# Redesigning a nanobody against acyl carrier protein

The target is acyl carrier protein from Pseudomonadota.

Target sequence: MEQVIDKALSDEAIVALLKRAYQFAKPEQADAAGRLTLDSTVESLGIDSLAALEMSGFVEEELDLHFQDDELVAIRSMRDLATLMRKHLDRRH

Starting nanobody, numbered sequentially along the chain: QVQLVESGGGLVQPGRSLRLSCAASGYTFRLGLVAWYRQAPGKQRELVASIILSGITNYADSVKGRFTISRDNGKNTVYLQMNSLKPEDTAVYYCNVPAKGYWGQGTQVTVSS

Folding the sequences together gives this model.
């Protein structure tokens, strides 16, 4: 039976990282970055294709991950991105 | 091959401090998340603290305010400063790189009178 191990990042830490990724991609949107939550949508944050690539790249660098293109096109909310991050951090090696 | 080596454990009296180190070969911390876990005899391994490349940290409730995780990217090393140690902190402490599944061998911390 496989033991359950605590997650290395809390939801709070993930949100903090996503706020920084958003600020990196949209430096003019400091107020929106401050209000970002896991329920924020790609549409509500005004994330276009370039910002999506910049945000995903920021996260990939910070966590040493690589997201596939088909994973990224499925992202519609910050919760979807957080789920993708956890998929890569929790997979067994 | 990446290798993680923990050091700095030992036997200390309650209320004292220890500083653990996790040194990595063949890996740059600017690219990843590093976590400290601990395991006491007969208990499940639990998260203590984690830090990402740019310095966002996360702590277990039981260690908040007493433990501090930090990193020195120039030395490819992550630290755990453990202050105000209690007997319940007694465990083997492991460093871990979750994105790659790498674990160190562990270092023993024993807090006892």
């Amino acid at each position: 039976m496989e033991q359950v191990i605590d997650k290395a990042l809390s939801d709070e830490a993930i949100v903090a990282l996503l706020k920084r990724a958003y600020q990196f991609a949209k430096p003019e949107q400091a107020d929106a970055a401050g209000r970002l939550t896991l329920d924020s949508t790609v549409e509500s944050l005004g994330i276009d294709s370039l910002a999506a690539l910049e945000m995903s790249g920021f996260v990939e660098e910070e966590l040493d991950l690589h997201f596939q293109d088909d994973e990224l096109v499925a992202i519609r909310s910050m919760r979807d991105l957080a789920t993708l991050m956890r998929k890569h951090l929790d997979r067994r090696h | 091959q990446v290798q993680l080596v923990e050091s700095g454990g030992g036997l200390v009296q309650p209320g004292r401090s220890l500083r653990l180190s996790c040194a990595a070969s063949g890996y740059t911390f600017r690219l990843g998340l590093v976590a400290w876990y601990r395991q006491a005899p007969g208990k499940q391994r639990e998260l203590v603290a984690s830090i990402i490349l740019s310095g966002i940290t996360n702590y277990a409730d039981s260690v908040k305010g007493r433990f501090t995780i930090s990193r020195d990217n120039g030395k490819n090393t992550v630290y755990l400063q453990m202050n105000s140690l209690k007997p319940e902190d007694t465990a083997v402490y492991y460093c871990n790189v979750p994105a790659k599944g790498y674990w160190g061998q562990g270092t023993q911390v024993t807090v006892s009178s």

All structures and outcomes here are computed predictions, and none has been checked by experiment.

Step 1. Binder Ile52 rests against target Leu17, Glu62 and Leu63. What does I52T do? Result: It scores above the starting design and is kept. Thr52 gives up both leucines but forms a hydrogen bond to Glu62, while binder Leu33 picks up Leu63. A small hydroxyl side chain probably suits this spot beside a carboxylate.

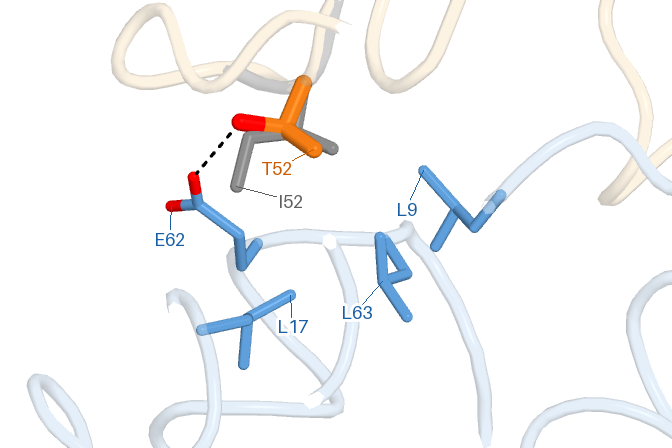
I52T with target Leu17, Glu62 and Leu63, showing the old side chain in gray, the new in orange and the target in blue. Here and below, any dashes link polar atoms that lie close in one sampled model; some don't hold up in repeat predictions, and the text doesn't count them.

Step 2. Binder Ser50 hydrogen-bonds to the backbone of target Ala8, and binder Leu53 lies against target Glu61 and Glu62. How does S50R/L53F fare? Result: It scores far below the best design so far and is dropped. No reliable pose emerges. Either larger side chain might crowd the interface.

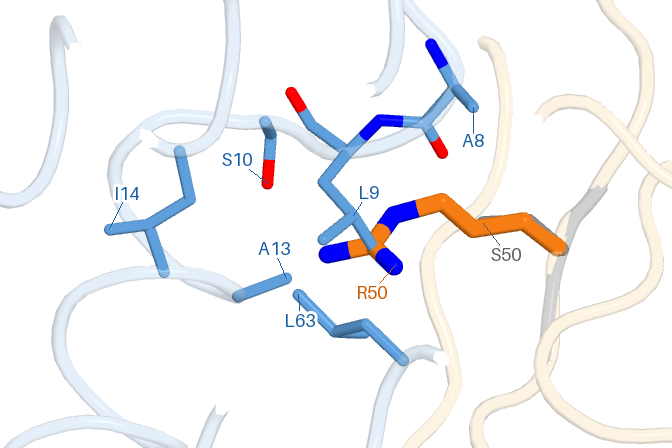
S50R overlaid on the earlier pose, near target Ala8, Leu9 and Ser10.

Step 3. Binder Ile56 covers Ala13, Ala16, Leu17 and Arg20 on a target helix, and binder Pro98 touches target Ala8. What follows from I56Y/P98V? Result: The predicted effect is negative. Val98 reaches target Ala8 and Leu89, but Tyr56 retains only Arg20. The ring may fit the helix poorly, though the two changes are not separated.

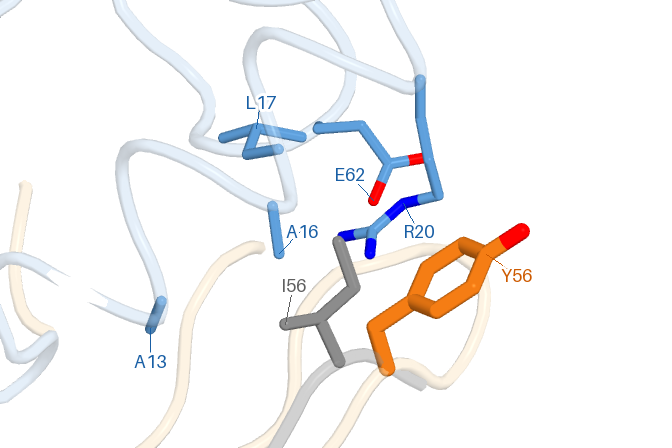
I56Y beside target Ala13, Ala16, Leu17 and Arg20.

Step 4. With binder Ile56 back on that helix and Pro98 on target Ala8, what about the polar pair I56Q/P98S? Result: It is far inferior by the score. The nanobody cannot be placed with confidence, so lost nonpolar packing is only a possible cause.

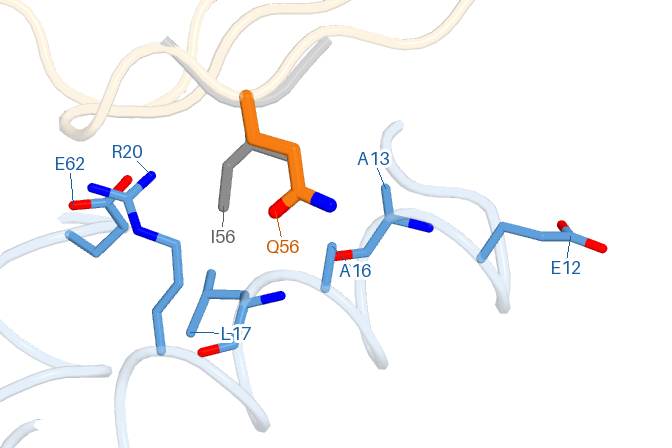
I56Q overlaid on the earlier pose, near target Ala13, Leu17 and Arg20.

Step 5. Binder Leu33 contacts target Leu9, Leu63 and Leu89, while binder Leu53 meets target Glu61 and Glu62. How does L33M/L53N compare? Result: It is predicted to destabilize the complex greatly. Met33 trades target Leu63 for Ala8, and Asn53 leaves Glu61. Binder Ile56 also loses both helix alanines, and binder Lys100 its salt bridge to target Asp64, suggesting a wider shift in fit.

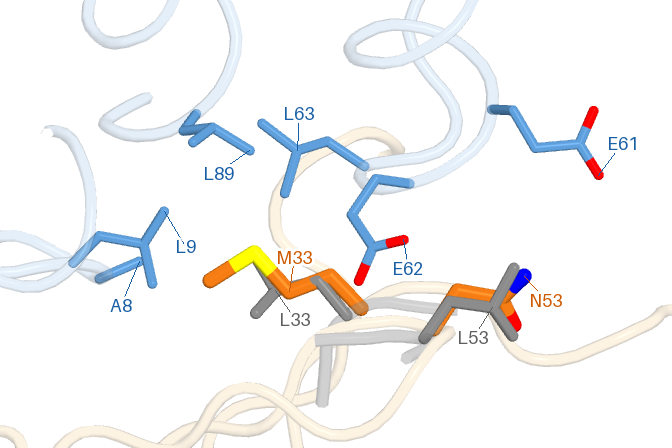
L33M/L53N among target Ala8, Leu9, Glu61, Glu62, Leu63 and Leu89.

Step 6. Binder Phe29 has no consistent partner, and binder Ser50 bonds to the backbone of target Ala8. What happens with F29R/S50A? Result: The pair is predicted to be helpful and is carried forward. Arg29 forms a salt bridge with target Asp64, which also gains a hydrogen bond from binder Tyr27, and Ala50 nestles against Ala8. These gains plausibly outweigh the losses, which include the bond from binder Asn58 to target Ser10.

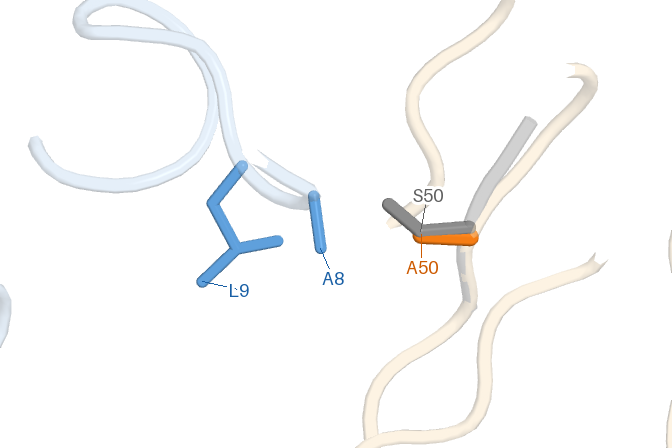
S50A next to target Ala8 and Leu9.

Step 7. Binder Gly32 only grazes target Glu62, Leu63 and Asp64, as binder Thr57 does target Ala13. Where does G32N/T57S land? Result: It scores far below the best design so far, with no dependable pose to explain why.

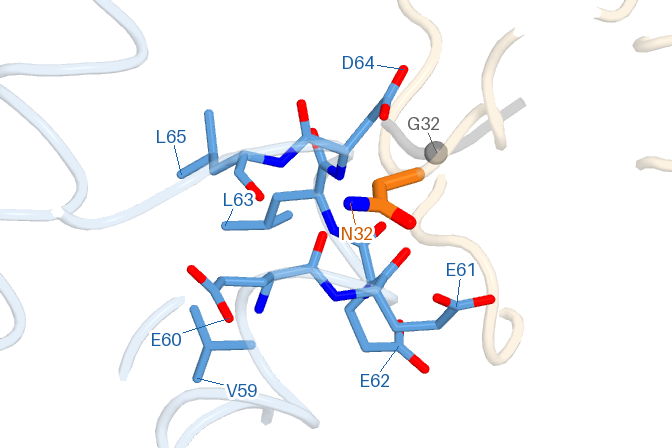
G32N overlaid on the earlier pose, near target Glu62, Leu63 and Asp64.

Step 8. Binder Ser54 hydrogen-bonds to target Arg20 and Glu62, and binder Lys100 now just brushes target Asp64. What does S54E/K100R bring? Result: It is predicted to be harmful. Arg100 makes a salt bridge with Asp64, but Glu54 loses the serine's side-chain bonds and puts a negative charge beside Glu62, which probably repels it.

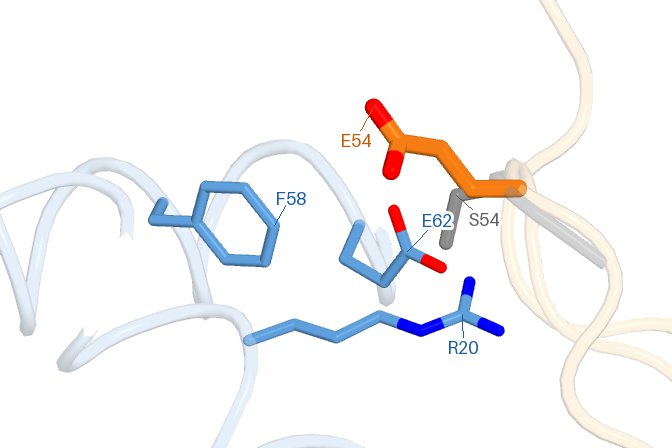
S54E with target Arg20, Phe58 and Glu62.

Step 9. Binder Arg29 pairs with target Asp64, and binder Thr52 bonds to target Glu62. How does R29K/T52L do? Result: The predicted effect is strongly negative. Lys29 preserves the salt bridge, while Leu52 exchanges the hydrogen bond for contact with target Leu9, Leu17 and Leu63. Binder Leu53 also slips off target Glu61. Together with step 1, this suggests that the polar bond matters more here than extra packing.

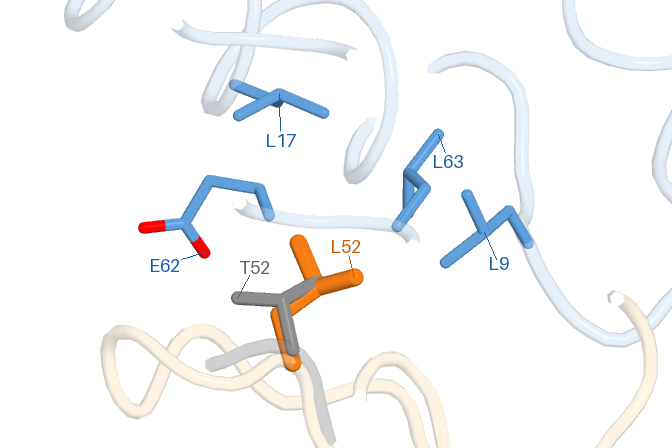
T52L among target Leu9, Leu17, Glu62 and Leu63.

Step 10. Binder Ile56 spans target Ala13, Ala16, Leu17 and Arg20, and binder Lys100 hardly reaches target Asp64. What comes of I56V/K100R? Result: It scores about level and is not adopted. Val56 holds the helix except for Ala16. Arg100 pairs with Asp64 but approaches the positive target Arg92, so gains and costs may cancel. K100R being tolerated here points toward S54E as the problem in step 8.

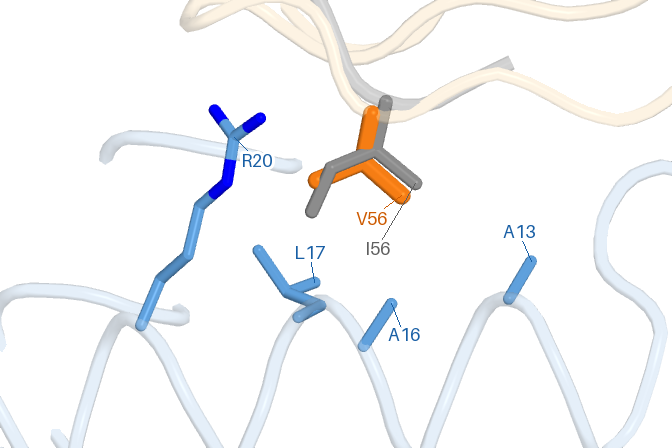
I56V against target Ala13, Ala16, Leu17 and Arg20.

Step 11. Binder Ala99 touches target Asp64 and bonds through its backbone to target Arg91. What is the effect of A99S? Result: It is predicted to be harmless but no advance, so alanine stays. Ser99 hydrogen-bonds to the backbone of target Leu63 and Asp64, perhaps just repaying the cost of taking its hydroxyl out of water.

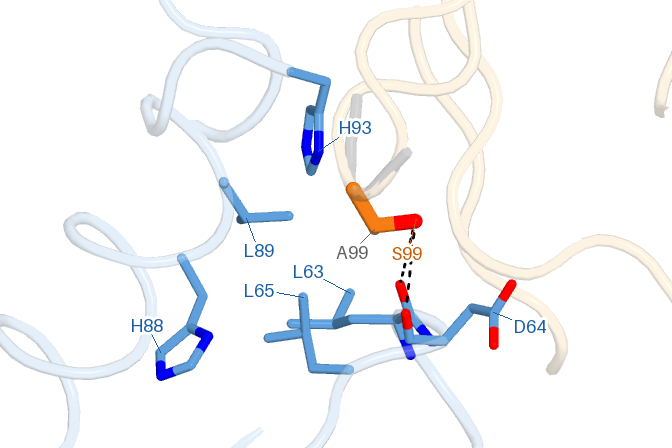
A99S near target Leu63, Asp64 and Leu65.

Step 12. Starting again from binder Ala99, with its contacts to target Asp64 and Arg91, what about A99H? Result: By the score it is greatly inferior. His99 bonds to the Asp64 backbone and leans on target Asp64 and Leu65. These contacts do not explain the drop, though the ring may be too bulky.

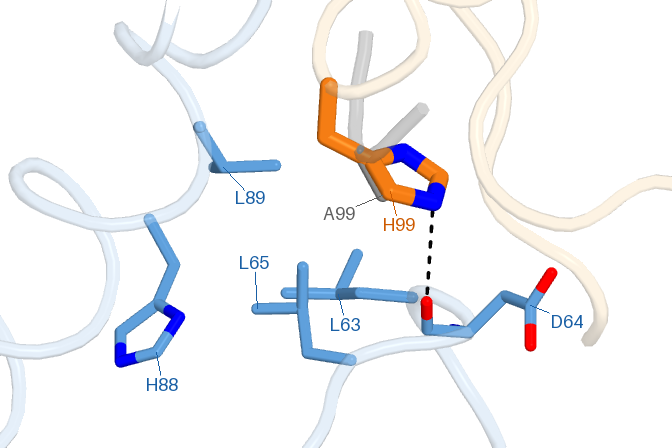
A99H near target Asp64, Leu65 and His88.

Step 13. Binder Arg29 has its salt bridge to target Asp64, and binder Asn58 bonds to the backbone of target Ala8. How does R29F/N58D turn out? Result: It scores below the best design so far. Phe29 scarcely meets Asp64, and binder Tyr27 loses its bond there too. Asp58 shifts to target Ser10 and Ala13. Releasing Asp64 is a likely cost, but the added acid may contribute.

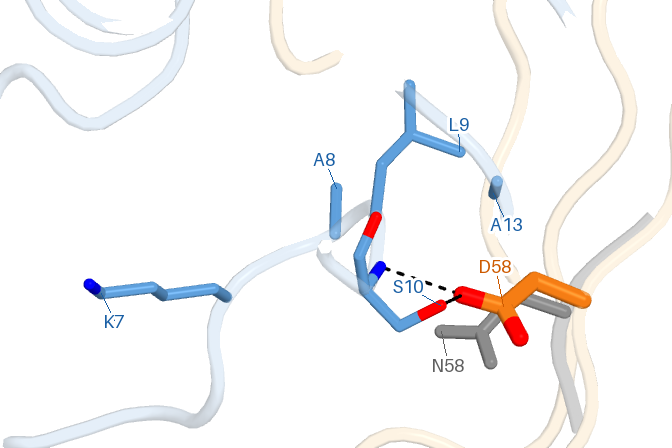
N58D beside target Ala8, Ser10 and Ala13.

Step 14. Binder Asn58 engages the backbone of target Ala8, and binder Ala99 contacts target Asp64 and Arg91. What if N58Q/A99K lengthens both? Result: This is predicted to be very harmful, and the binding arrangement is left uncertain. A large residue at binder position 99 may again be responsible, although Gln58 cannot be excluded.

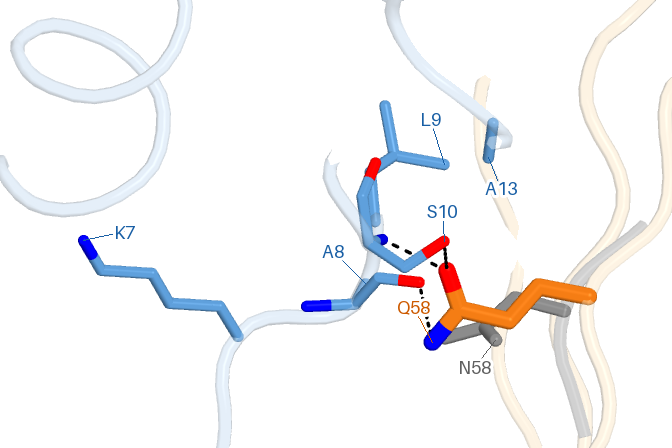
N58Q overlaid on the earlier pose, near target Ala8, Leu9 and Ser10.

Step 15. Binder Ile56 lies along the target helix from Ala13 to Arg20, and binder Lys100 skims target Asp64. What does I56T/K100L yield? Result: The predicted effect is large and negative, without a trustworthy pose. Added polarity against the helix or lost positive charge near Asp64 could each play a part.

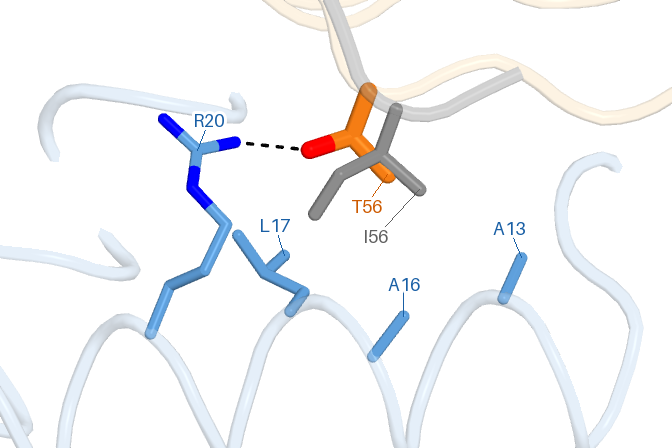
I56T overlaid on the earlier pose, near target Ala13, Ala16, Leu17 and Arg20.

Step 16. Binder Gly32 makes only glancing contact with target Glu62, Leu63 and Asp64, as binder Pro98 now does with target Ala8, Leu89 and His93. How does G32P/P98V fare? Result: It is predicted to stabilize the complex and is kept. Pro32 settles on Leu63 and Asp64, Val98 on Ala8 and Leu89, and binder Arg29 adds contacts with target Glu61. Both changes may fill loose space, though neither is tested alone. Val98 also appears in step 3, making Tyr56 the likelier liability there.

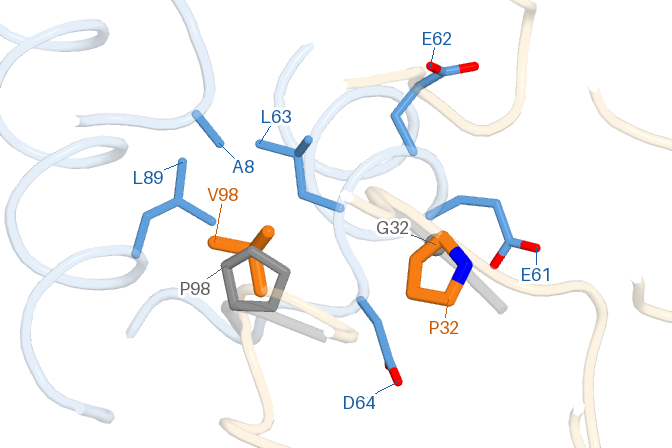
G32P/P98V with target Ala8, Leu63, Asp64 and Leu89.

Step 17. Binder Arg29 now forms salt bridges with target Glu61 and Asp64, and binder Leu53 rests on target Glu61 and Glu62. What does R29N/L53K do? Result: It scores far below the best design so far. Lys53 gains a salt bridge to Glu61, but Asn29 has no lasting contact, and binder Leu33 loses a backbone bond to Glu62. The new charge apparently cannot replace the arginine's network.

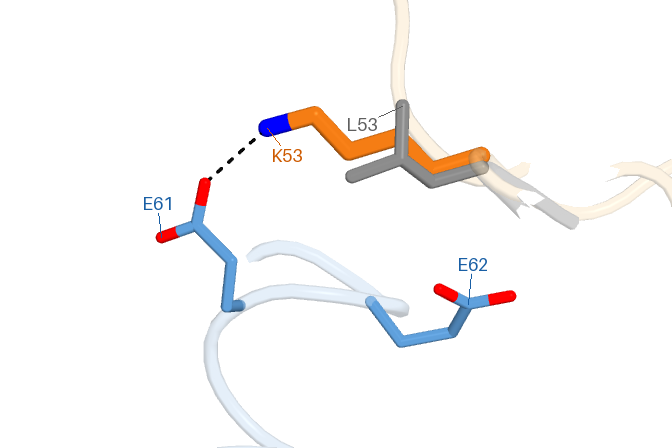
L53K facing target Glu61 and Glu62.

The best design overall comes from step 16, carries F29R/G32P/S50A/I52T/P98V and scores far above the start, with a confidently predicted interface.

Final sequence: QVQLVESGGGLVQPGRSLRLSCAASGYTRRLPLVAWYRQAPGKQRELVAAITLSGITNYADSVKGRFTISRDNGKNTVYLQMNSLKPEDTAVYYCNVVAKGYWGQGTQVTVSS

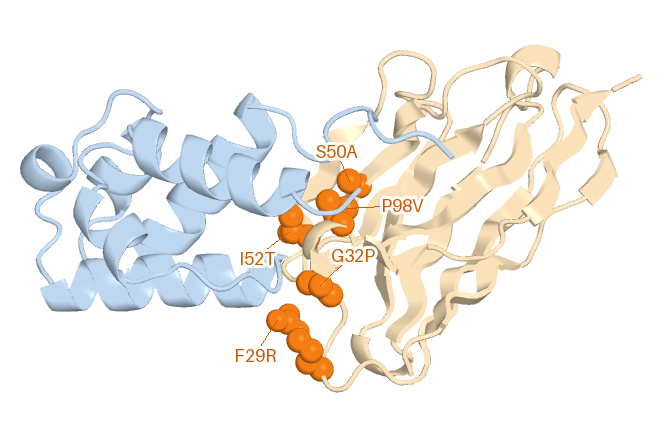
The final complex, with the target pale blue, the binder pale orange and the changed side chains as orange spheres.

Along the target's acidic stretch of Glu61, Glu62 and Asp64, the predictions favor well-placed positive charges and small hydrogen-bond donors. On the binder, that means arginine at 29, lysine or arginine at 100, Tyr27 toward Asp64, and the hydroxyls of Thr52 and Ser54 toward Glu62.

They also favor modest nonpolar side chains: binder Leu33 on the target's leucine cluster, isoleucine or valine at 56 on the helix, Pro32 and Leu53 along the acidic stretch, and Ala50 and Val98 around target Ala8. Binder framework residues Tyr37, Leu47 and Trp103, never varied, hold the target loop from Ile5 to Ala8, joined by Asn58.

The predictions argue against a large residue at binder position 99 and, less certainly because the changes come in pairs, against bulk at 50, an acid at 54, aromatic or polar residues at 56, and giving up Arg29.